# Fitting a minibinder to a Fis family transcriptional regulator

A bulky tryptophan marks one end of this site on a Fis family transcriptional regulator from a Gammaproteobacteria bacterium. The rest is largely helical, mixing hydrophobic and charged side chains, and is approached by a 93-residue minibinder. All structures and binding outcomes here are predictions from modelled interfaces, not measurements.

Target sequence: MARRRNKHLGSSFDEFLQTEGLYEEVTALAWKRVLSWEVAEAMKKEGISKSEMAKRMGTSRSQLERLLDPKNPNILLETVQKAAAAVGKRLTIGLTDAPRAA

Starting binder: SEREREARRLRRKLKAILARLLQIAVQLRAGAVSEEAIREFEEELEEARRELEELERRADEEDEEELRMLRAAYDYARRQLEEMKEEYRRRRR

Predicted complex (target, then binder):
């Protein structure tokens, strides 16, 4: 229980969203906002312009801007993978069991 | 109806606010949040409060469940914002 209190919004946030029937939609929005910020921070840290980033990714400026827009959850997984590679990072994904209701 | 459209719009706004909570929490832990960002978030939440209260004032029995959910979302977001403001102050000291 102490570990949960120190952790973050995570478990109480997820539980609230599930109770209210908002989990899938809100977490997709939230994950995208965090991803957009992380990519932008990596670009900033490495001094990579948007023009150079799009070039590294082999994508359009428009696709990059969709990735960087925290309000737009609609992005191709391939674009995310290209962005991670372009900033020297690896995308890690996985599926875990959902907690049971009640 | 006009009330249903307003409720749907507020629902979208509160979903975006809830999503932004996670973003701000991550930024706060990384030391990358500004006082202005917190203030802007609080202003957005205050706007949502006003819209929610207007809908509650005009509501009838058919609106009860949706308004309960909207109020719950607002109350949750408000509590989390207050906790974040405390965390922000702690990290600055």
């Amino acid at each position: 229980m102490a570990r949960r209190r120190n952790k973050h919004l995570g478990s109480s946030f997820d539980e609230f969203l599930q109770t209210e029937g908002l989990y899938e939609e809100v977490t997709a929005l939230a994950w995208k906002r965090v991803l957009s910020w992380e990519v932008a921070e990596a670009m900033k840290k490495e001094g990579i312009s948007k023009s150079e980033m799009a070039k590294r990714m082999g994508t359009s400026r428009s696709q990059l801007e969709r990735l960087l827009d925290p309000k737009n959850p609609n992005i191709l997984l391939e674009t995310v993978q290209k962005a991670a590679a372009a900033v020297g990072k690896r995308l890690t994904i996985g599926l875990t069991d959902a907690p049971r209701a009640a | 109806s006009e009330r249903e459209r307003e409720a749907r719009r507020l629902r979208r706004k509160l979903k975006a606010i809830l999503a932004r909570l996670l973003q701000i929490a991550v930024q706060l832990r990384a030391g990358a949040v500004s006082e202005e960002a917190i203030r802007e978030f609080e202003e957005e939440l205050e706007e949502a409060r006003r819209e929610l209260e207007e809908l509650e004032r005009r509501a009838d029995e058919e609106d009860e469940e949706e308004l309960r959910m909207l109020r719950a979302a607002y109350d949750y977001a408000r509590r989390q914002l207050e906790e974040m403001k405390e965390e922000y102050r702690r990290r600055r000291r």

Every mutation is in the binder. Each variant is built on and compared with the best design so far, initially the starting binder.

## Helix 1 along the hydrophobic face

If you tried p.Leu18His + p.Arg20Gln + p.Leu22Trp in the binder, what outcome would you anticipate?

Prediction: A steep decline, with no reliable bound arrangement. In the starting design, Leu18 rests on target Phe16, Leu22 on target Ala30 and Val34, and Arg20 beside the like-charged target Arg33. Glutamine should ease that repulsion, but polar histidine and bulky tryptophan may fit the leucine sites poorly. Their effects cannot be separated.

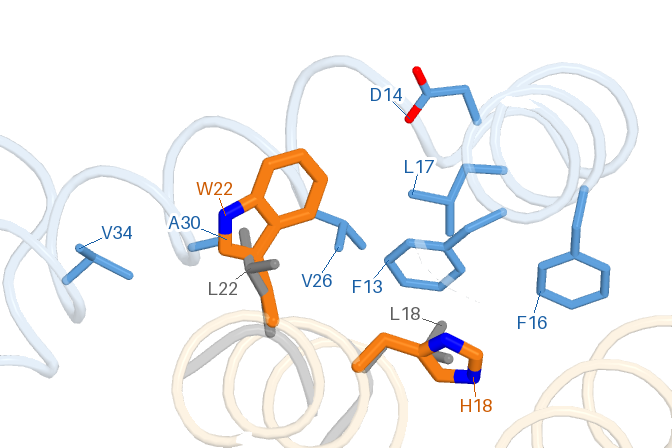
Mutations p.Leu22Trp and p.Leu18His near target Phe16, Ala30 and Val34, with old side chains gray, new ones orange and target residues blue. Here and below, any dashes link polar atoms that lie close in one sampled model; the description keeps to bonds found in a majority of the models.

Statement: p.Leu21Trp would impair recognition of the target. True?

Prediction: True, and severely; the model finds no convincing complex. Binder Leu21 only grazes target Leu9, so losing that contact hardly explains the result. The large indole may crowd the interface or disturb the binder's own packing.

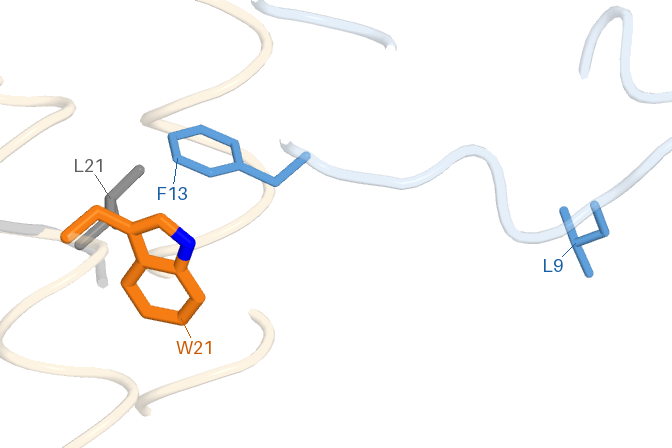
Mutation p.Leu21Trp with target Leu9 and Phe13.

Briefly: p.Leu21Ile + p.Gln27Lys and binding?

Prediction: Greatly impairs it, leaving the binder's placement uncertain. Isoleucine branches close to the backbone where Leu21 skims target Leu9, while lysine adds charge where Gln27 lies against target Trp37. Either could be responsible.

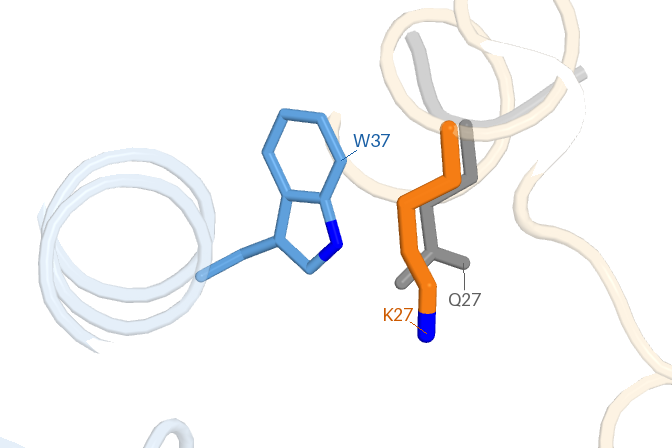
Mutation p.Gln27Lys with target Trp37.

## Helix 3 and the middle of helix 1

What is the expected binding outcome of p.Ala72Ser + p.Tyr76Phe?

Prediction: Probably unchanged binding. In helix 3, Ala72 sits against target Phe16, whereas serine only brushes Phe16 and Glu20. Phe76 keeps tyrosine's packing on target Phe13 and Phe16 and touches Ser12, but cannot hydrogen-bond to Ser12 or the Phe13 backbone. Binder Leu18, Leu21 and Leu22 gain contact with target Phe13, though Leu22 leaves Val34. Gains and losses may cancel, and the starting design stays.

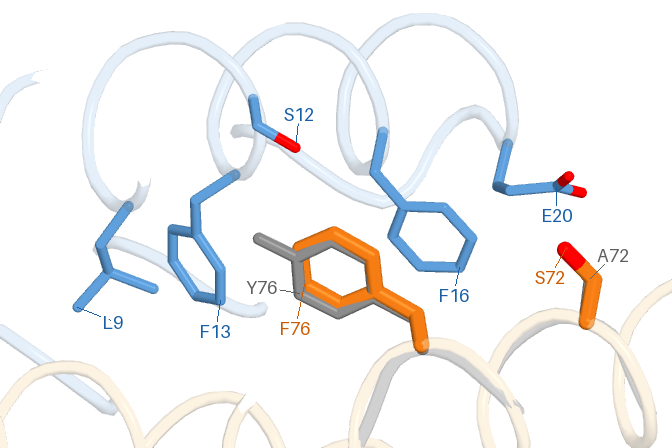
Mutations p.Tyr76Phe and p.Ala72Ser with target Ser12, Phe13, Phe16 and Glu20.

Does the p.Leu22Asp + p.Gln27Tyr variant bind more tightly than the best design so far?

Prediction: No, far less tightly, and without a dependable docking position. Aspartate brings a charge to where leucine meets target Ala30 and Val34, which is likely costly on a nonpolar surface. Tyrosine also adds bulk beside target Trp37 and may share the blame.

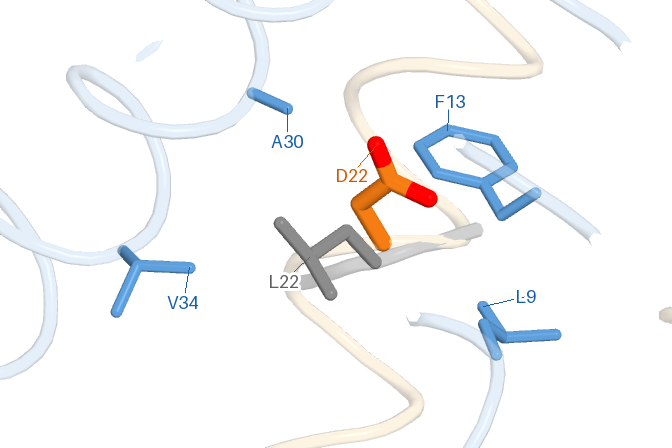
Mutation p.Leu22Asp, overlaid on the earlier design's pose, with target Phe13, Ala30 and Val34.

What would you anticipate for binding if you tried p.Leu22Phe + p.Gln23Asn + p.Met84Lys?

Prediction: A sharp decline, with no trustworthy complex. Phenylalanine preserves the hydrophobicity of binder Leu22 but changes its shape. Asparagine may be too short to reproduce the hydrogen bond from Gln23 to target Arg33, and lysine puts charge where Met84 lightly touches target Leu9. No single cause is isolated.

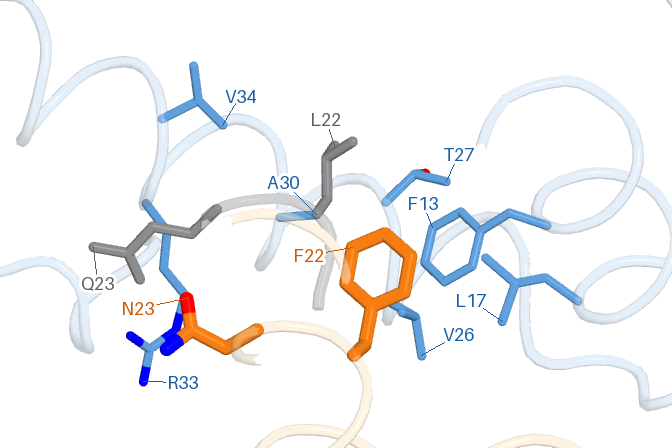
Mutations p.Leu22Phe and p.Gln23Asn, overlaid on the earlier design's pose, with target Ala30, Arg33 and Val34.

Statement: p.Ala19Gly + p.Leu22Tyr + p.Tyr76Phe would impair recognition. True?

Prediction: True, heavily so, and the binding geometry is unresolved. Glycine removes the methyl that meets target Leu29 and Ala30 and tends to destabilize helices. Position 76 loses its hydroxyl, a change tolerated earlier. Binder position 22 again receives a large ring, suggesting limited room there, although it never changes alone.

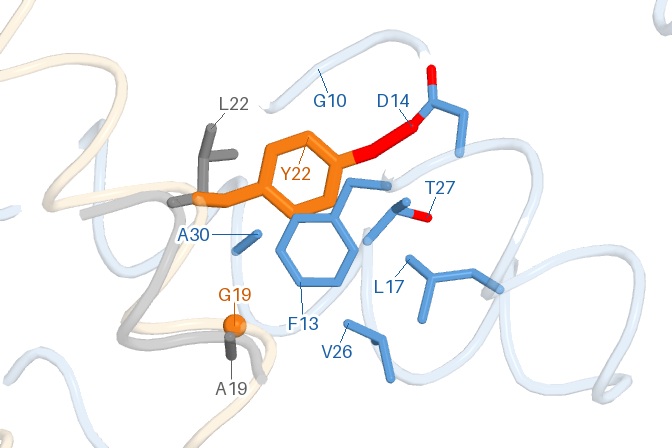
Mutations p.Leu22Tyr and p.Ala19Gly with target Phe13, Val26, Thr27 and Ala30.

## Along the edges of the interface

Briefly: p.Ala16Gln + p.Ala30Arg and binding?

Prediction: Improves it. Binder Ala16 scarcely reaches target Arg33, but glutamine hydrogen-bonds to Arg33 and the Lys71 backbone while packing against Leu29 and Lys71. Binder Arg30 keeps alanine's contact with target Trp37 and adds a salt bridge to Glu38. Elsewhere, binder Leu18 gains target Val26, while binder Leu22 and Val26 lose target Val34 and Trp37, respectively. The longer side chains plausibly help by reaching polar partners. Both are carried forward in the new best design so far.

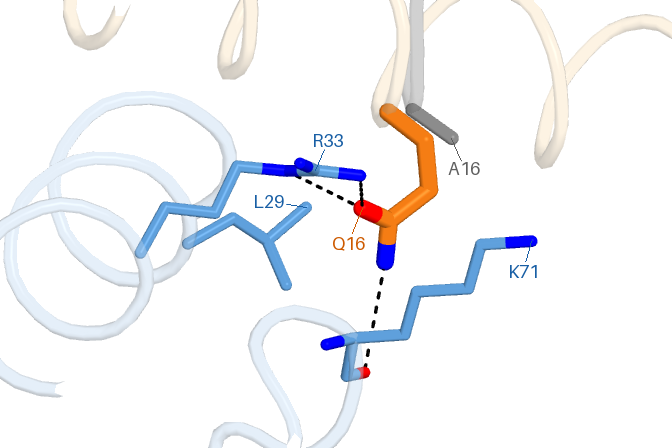
Mutation p.Ala16Gln with target Leu29, Arg33 and Lys71.

What binding outcome is expected of p.Leu18Arg + p.Ala25Glu + p.Ala32Leu?

Prediction: Probably much diminished binding, with no settled complex. Charges replace Leu18, which contacts target Phe16 and Val26, and Ala25, which contacts target Leu9. Burying them is likely unfavorable, though the larger leucine in the binder loop beside target Trp37 could also interfere.

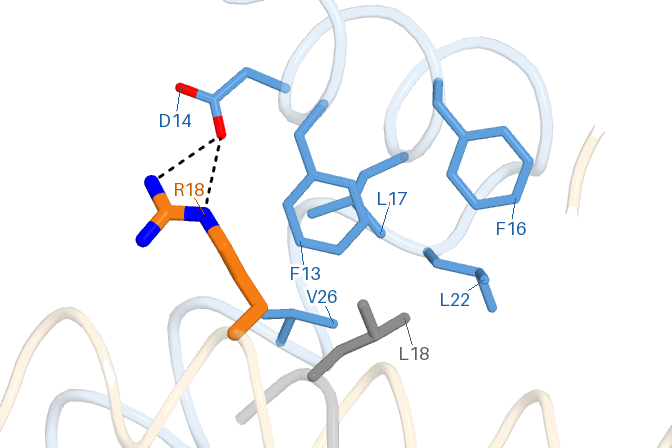
Mutation p.Leu18Arg with target Phe13, Phe16 and Val26.

Does p.Gln16Lys + p.Ala72Leu give tighter binding than the best design so far?

Prediction: No, much weaker binding. Lys16 holds no lasting contact, giving up glutamine's packing and its hydrogen bonds to target Arg33 and Lys71. Those positive neighbors may repel it. Leu72 merely brushes target Phe16 and Glu20, despite being larger than alanine, and binder Arg68 loses its salt bridge to Glu20.

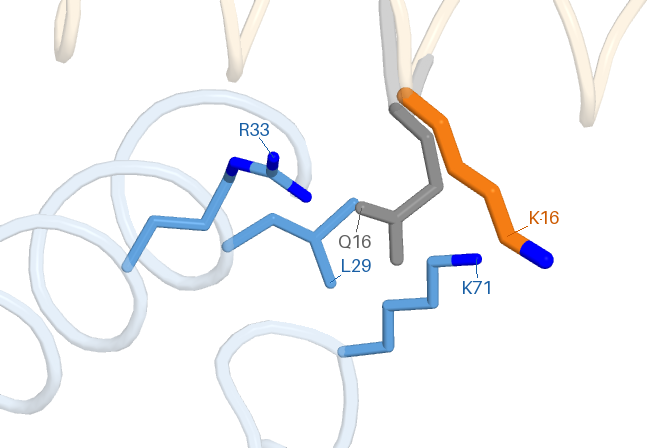
Mutation p.Gln16Lys with target Leu29, Arg33 and Lys71.

If you tried p.Ala72Val, what would you anticipate?

Prediction: Essentially no change. Valine rests against target Phe16 as alanine does. Binder Arg68 loses its salt bridge to target Glu20, and binder Tyr76 its hydrogen bond to target Ser12, suggesting that neither is essential. The mutation is not kept.

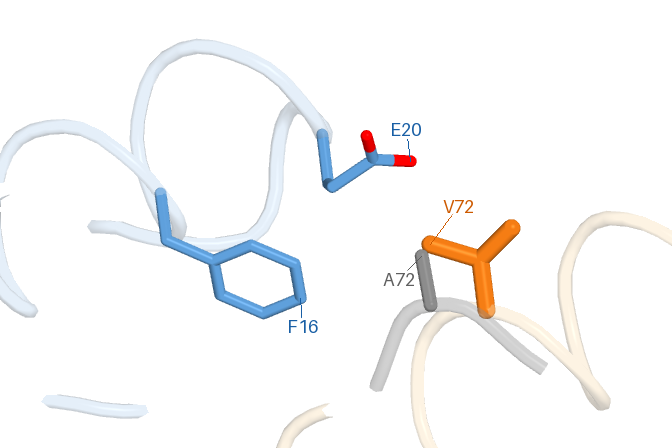
Mutation p.Ala72Val with target Phe16 and Glu20.

Statement: p.Arg29Lys would impair recognition. True?

Prediction: Not true; recognition stays about steady. Binder Arg29 only skims target Arg4 and Lys7, and lysine has no persistent partner. Swapping positive side chains at this fringe seems to matter little, and arginine stays.

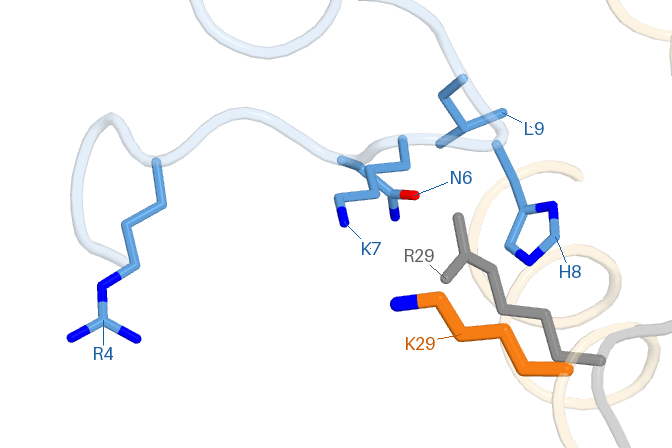
Mutation p.Arg29Lys with target Arg4 and Lys7.

Briefly: p.Gln16Met + p.Leu21Ile + p.Ala73Val and binding?

Prediction: Badly impairs it. Methionine retains the packing on target Leu29 and Lys71 but lacks glutamine's hydrogen bonds. Binder Leu21, which by now touches target Phe13, gives way to an isoleucine that loses hold. Val73 meets target Phe16 more fully than alanine does, yet binder Ala25, Arg68 and Tyr76 lose their links to target Leu9, Glu20 and Ser12, respectively. The amide at 16 and leucine at 21 may both matter.

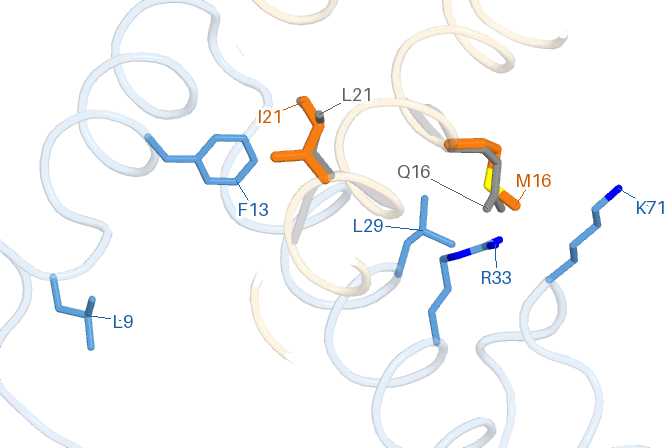
Mutations p.Gln16Met and p.Leu21Ile with target Phe13, Leu29, Arg33 and Lys71.

What is the expected binding outcome of p.Gln23Phe?

Prediction: Probably diminished binding. The ring spreads across target Arg33, Val34 and Trp37 but forfeits glutamine's hydrogen bond to Arg33. Binder Arg30 also slips off Trp37, Ala25 leaves target Leu9, and Tyr76 loses its bond to target Ser12. The added surface apparently cannot repay these losses, so glutamine stays.

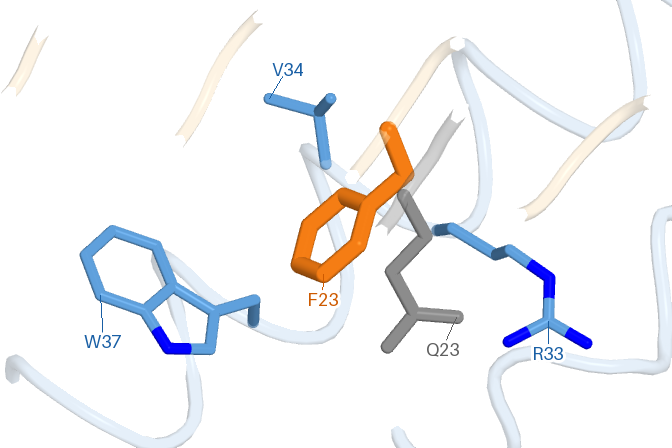
Mutation p.Gln23Phe with target Arg33, Val34 and Trp37.

## Helix 3 beside the target's phenylalanines

Does the p.Tyr76Phe variant bind more tightly than the best design so far?

Prediction: Yes, more tightly, and it becomes the new best. The ring still packs against target Phe13 and Phe16, without the hydrogen bonds to Ser12 and the Phe13 backbone. The contacts alone do not explain the gain; perhaps the hydroxyl costs more to strip of water than its bonds return. The earlier neutral result came with Ser72 and a different background.

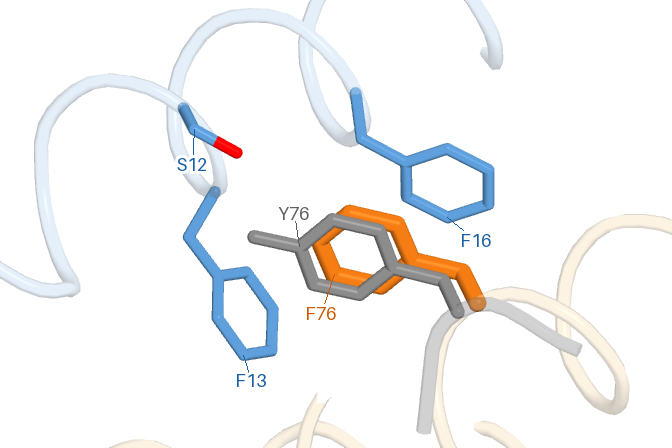
Mutation p.Tyr76Phe with target Ser12, Phe13 and Phe16.

If you tried p.Ala72Arg + p.Gln80Lys + p.Met84Tyr, what outcome would you anticipate?

Prediction: An improvement. Ala72 by now only grazes target Phe16 and Glu20, whereas arginine forms a salt bridge with Glu20. Lys80 keeps glutamine's contact with target Phe13 and adds a hydrogen bond to Ser12. Tyr84 settles against target Leu9, where methionine has no stable contact. Binder Leu18 loses target Val26. Any of the additions could drive the gain, and all are kept.

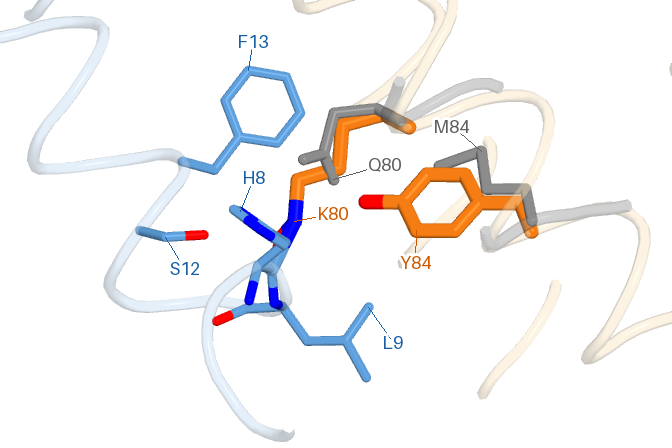
Mutations p.Gln80Lys and p.Met84Tyr with target Leu9, Ser12 and Phe13.

## The complete interface

The best design overall carries p.Ala16Gln + p.Ala30Arg + p.Ala72Arg + p.Tyr76Phe + p.Gln80Lys + p.Met84Tyr. It is predicted to bind far better than the starting design, with a confidently modelled interface.

Final binder: SEREREARRLRRKLKQILARLLQIAVQLRRGAVSEEAIREFEEELEEARRELEELERRADEEDEEELRMLRRAYDFARRKLEEYKEEYRRRRR

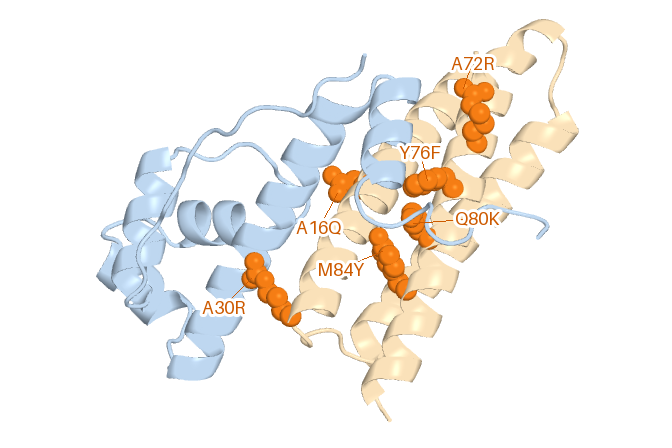
The final complex, with the target pale blue, the binder pale orange and side chains that differ from the start as orange spheres.

## What this target wants from a binder

The predictions favor a closely fitted hydrophobic center. Binder Leu18, Leu21, Leu22 and Phe76 gather around target Phe13, with Leu18 and Phe76 also covering Phe16. Small binder Ala19 fits against target Leu29 and Ala30, and binder Val26 meets target Val34.

Around that center, they favor long side chains matched to nearby partners. Glutamines at binder positions 16 and 23 hydrogen-bond to target Arg33. Binder Lys15, Arg30 and Arg72 pair with target Glu25, Glu38 and Glu20, respectively, and binder Lys80 reaches target Ser12. At the ends, binder Tyr84 covers target Leu9, while binder Gln27, Arg30 and Ala32 lie against target Trp37. Several of these residues arrive together or never vary, so their individual worth is uncertain.

The predictions argue against tryptophan at binder position 21, phenylalanine at 23 and, in this final setting, probably the hydroxyl at 76. More tentatively, because the evidence comes from combined mutations, avoid charges or large rings at 18 and 22, isoleucine at 21, and losing the hydrogen-bonding amide at 16.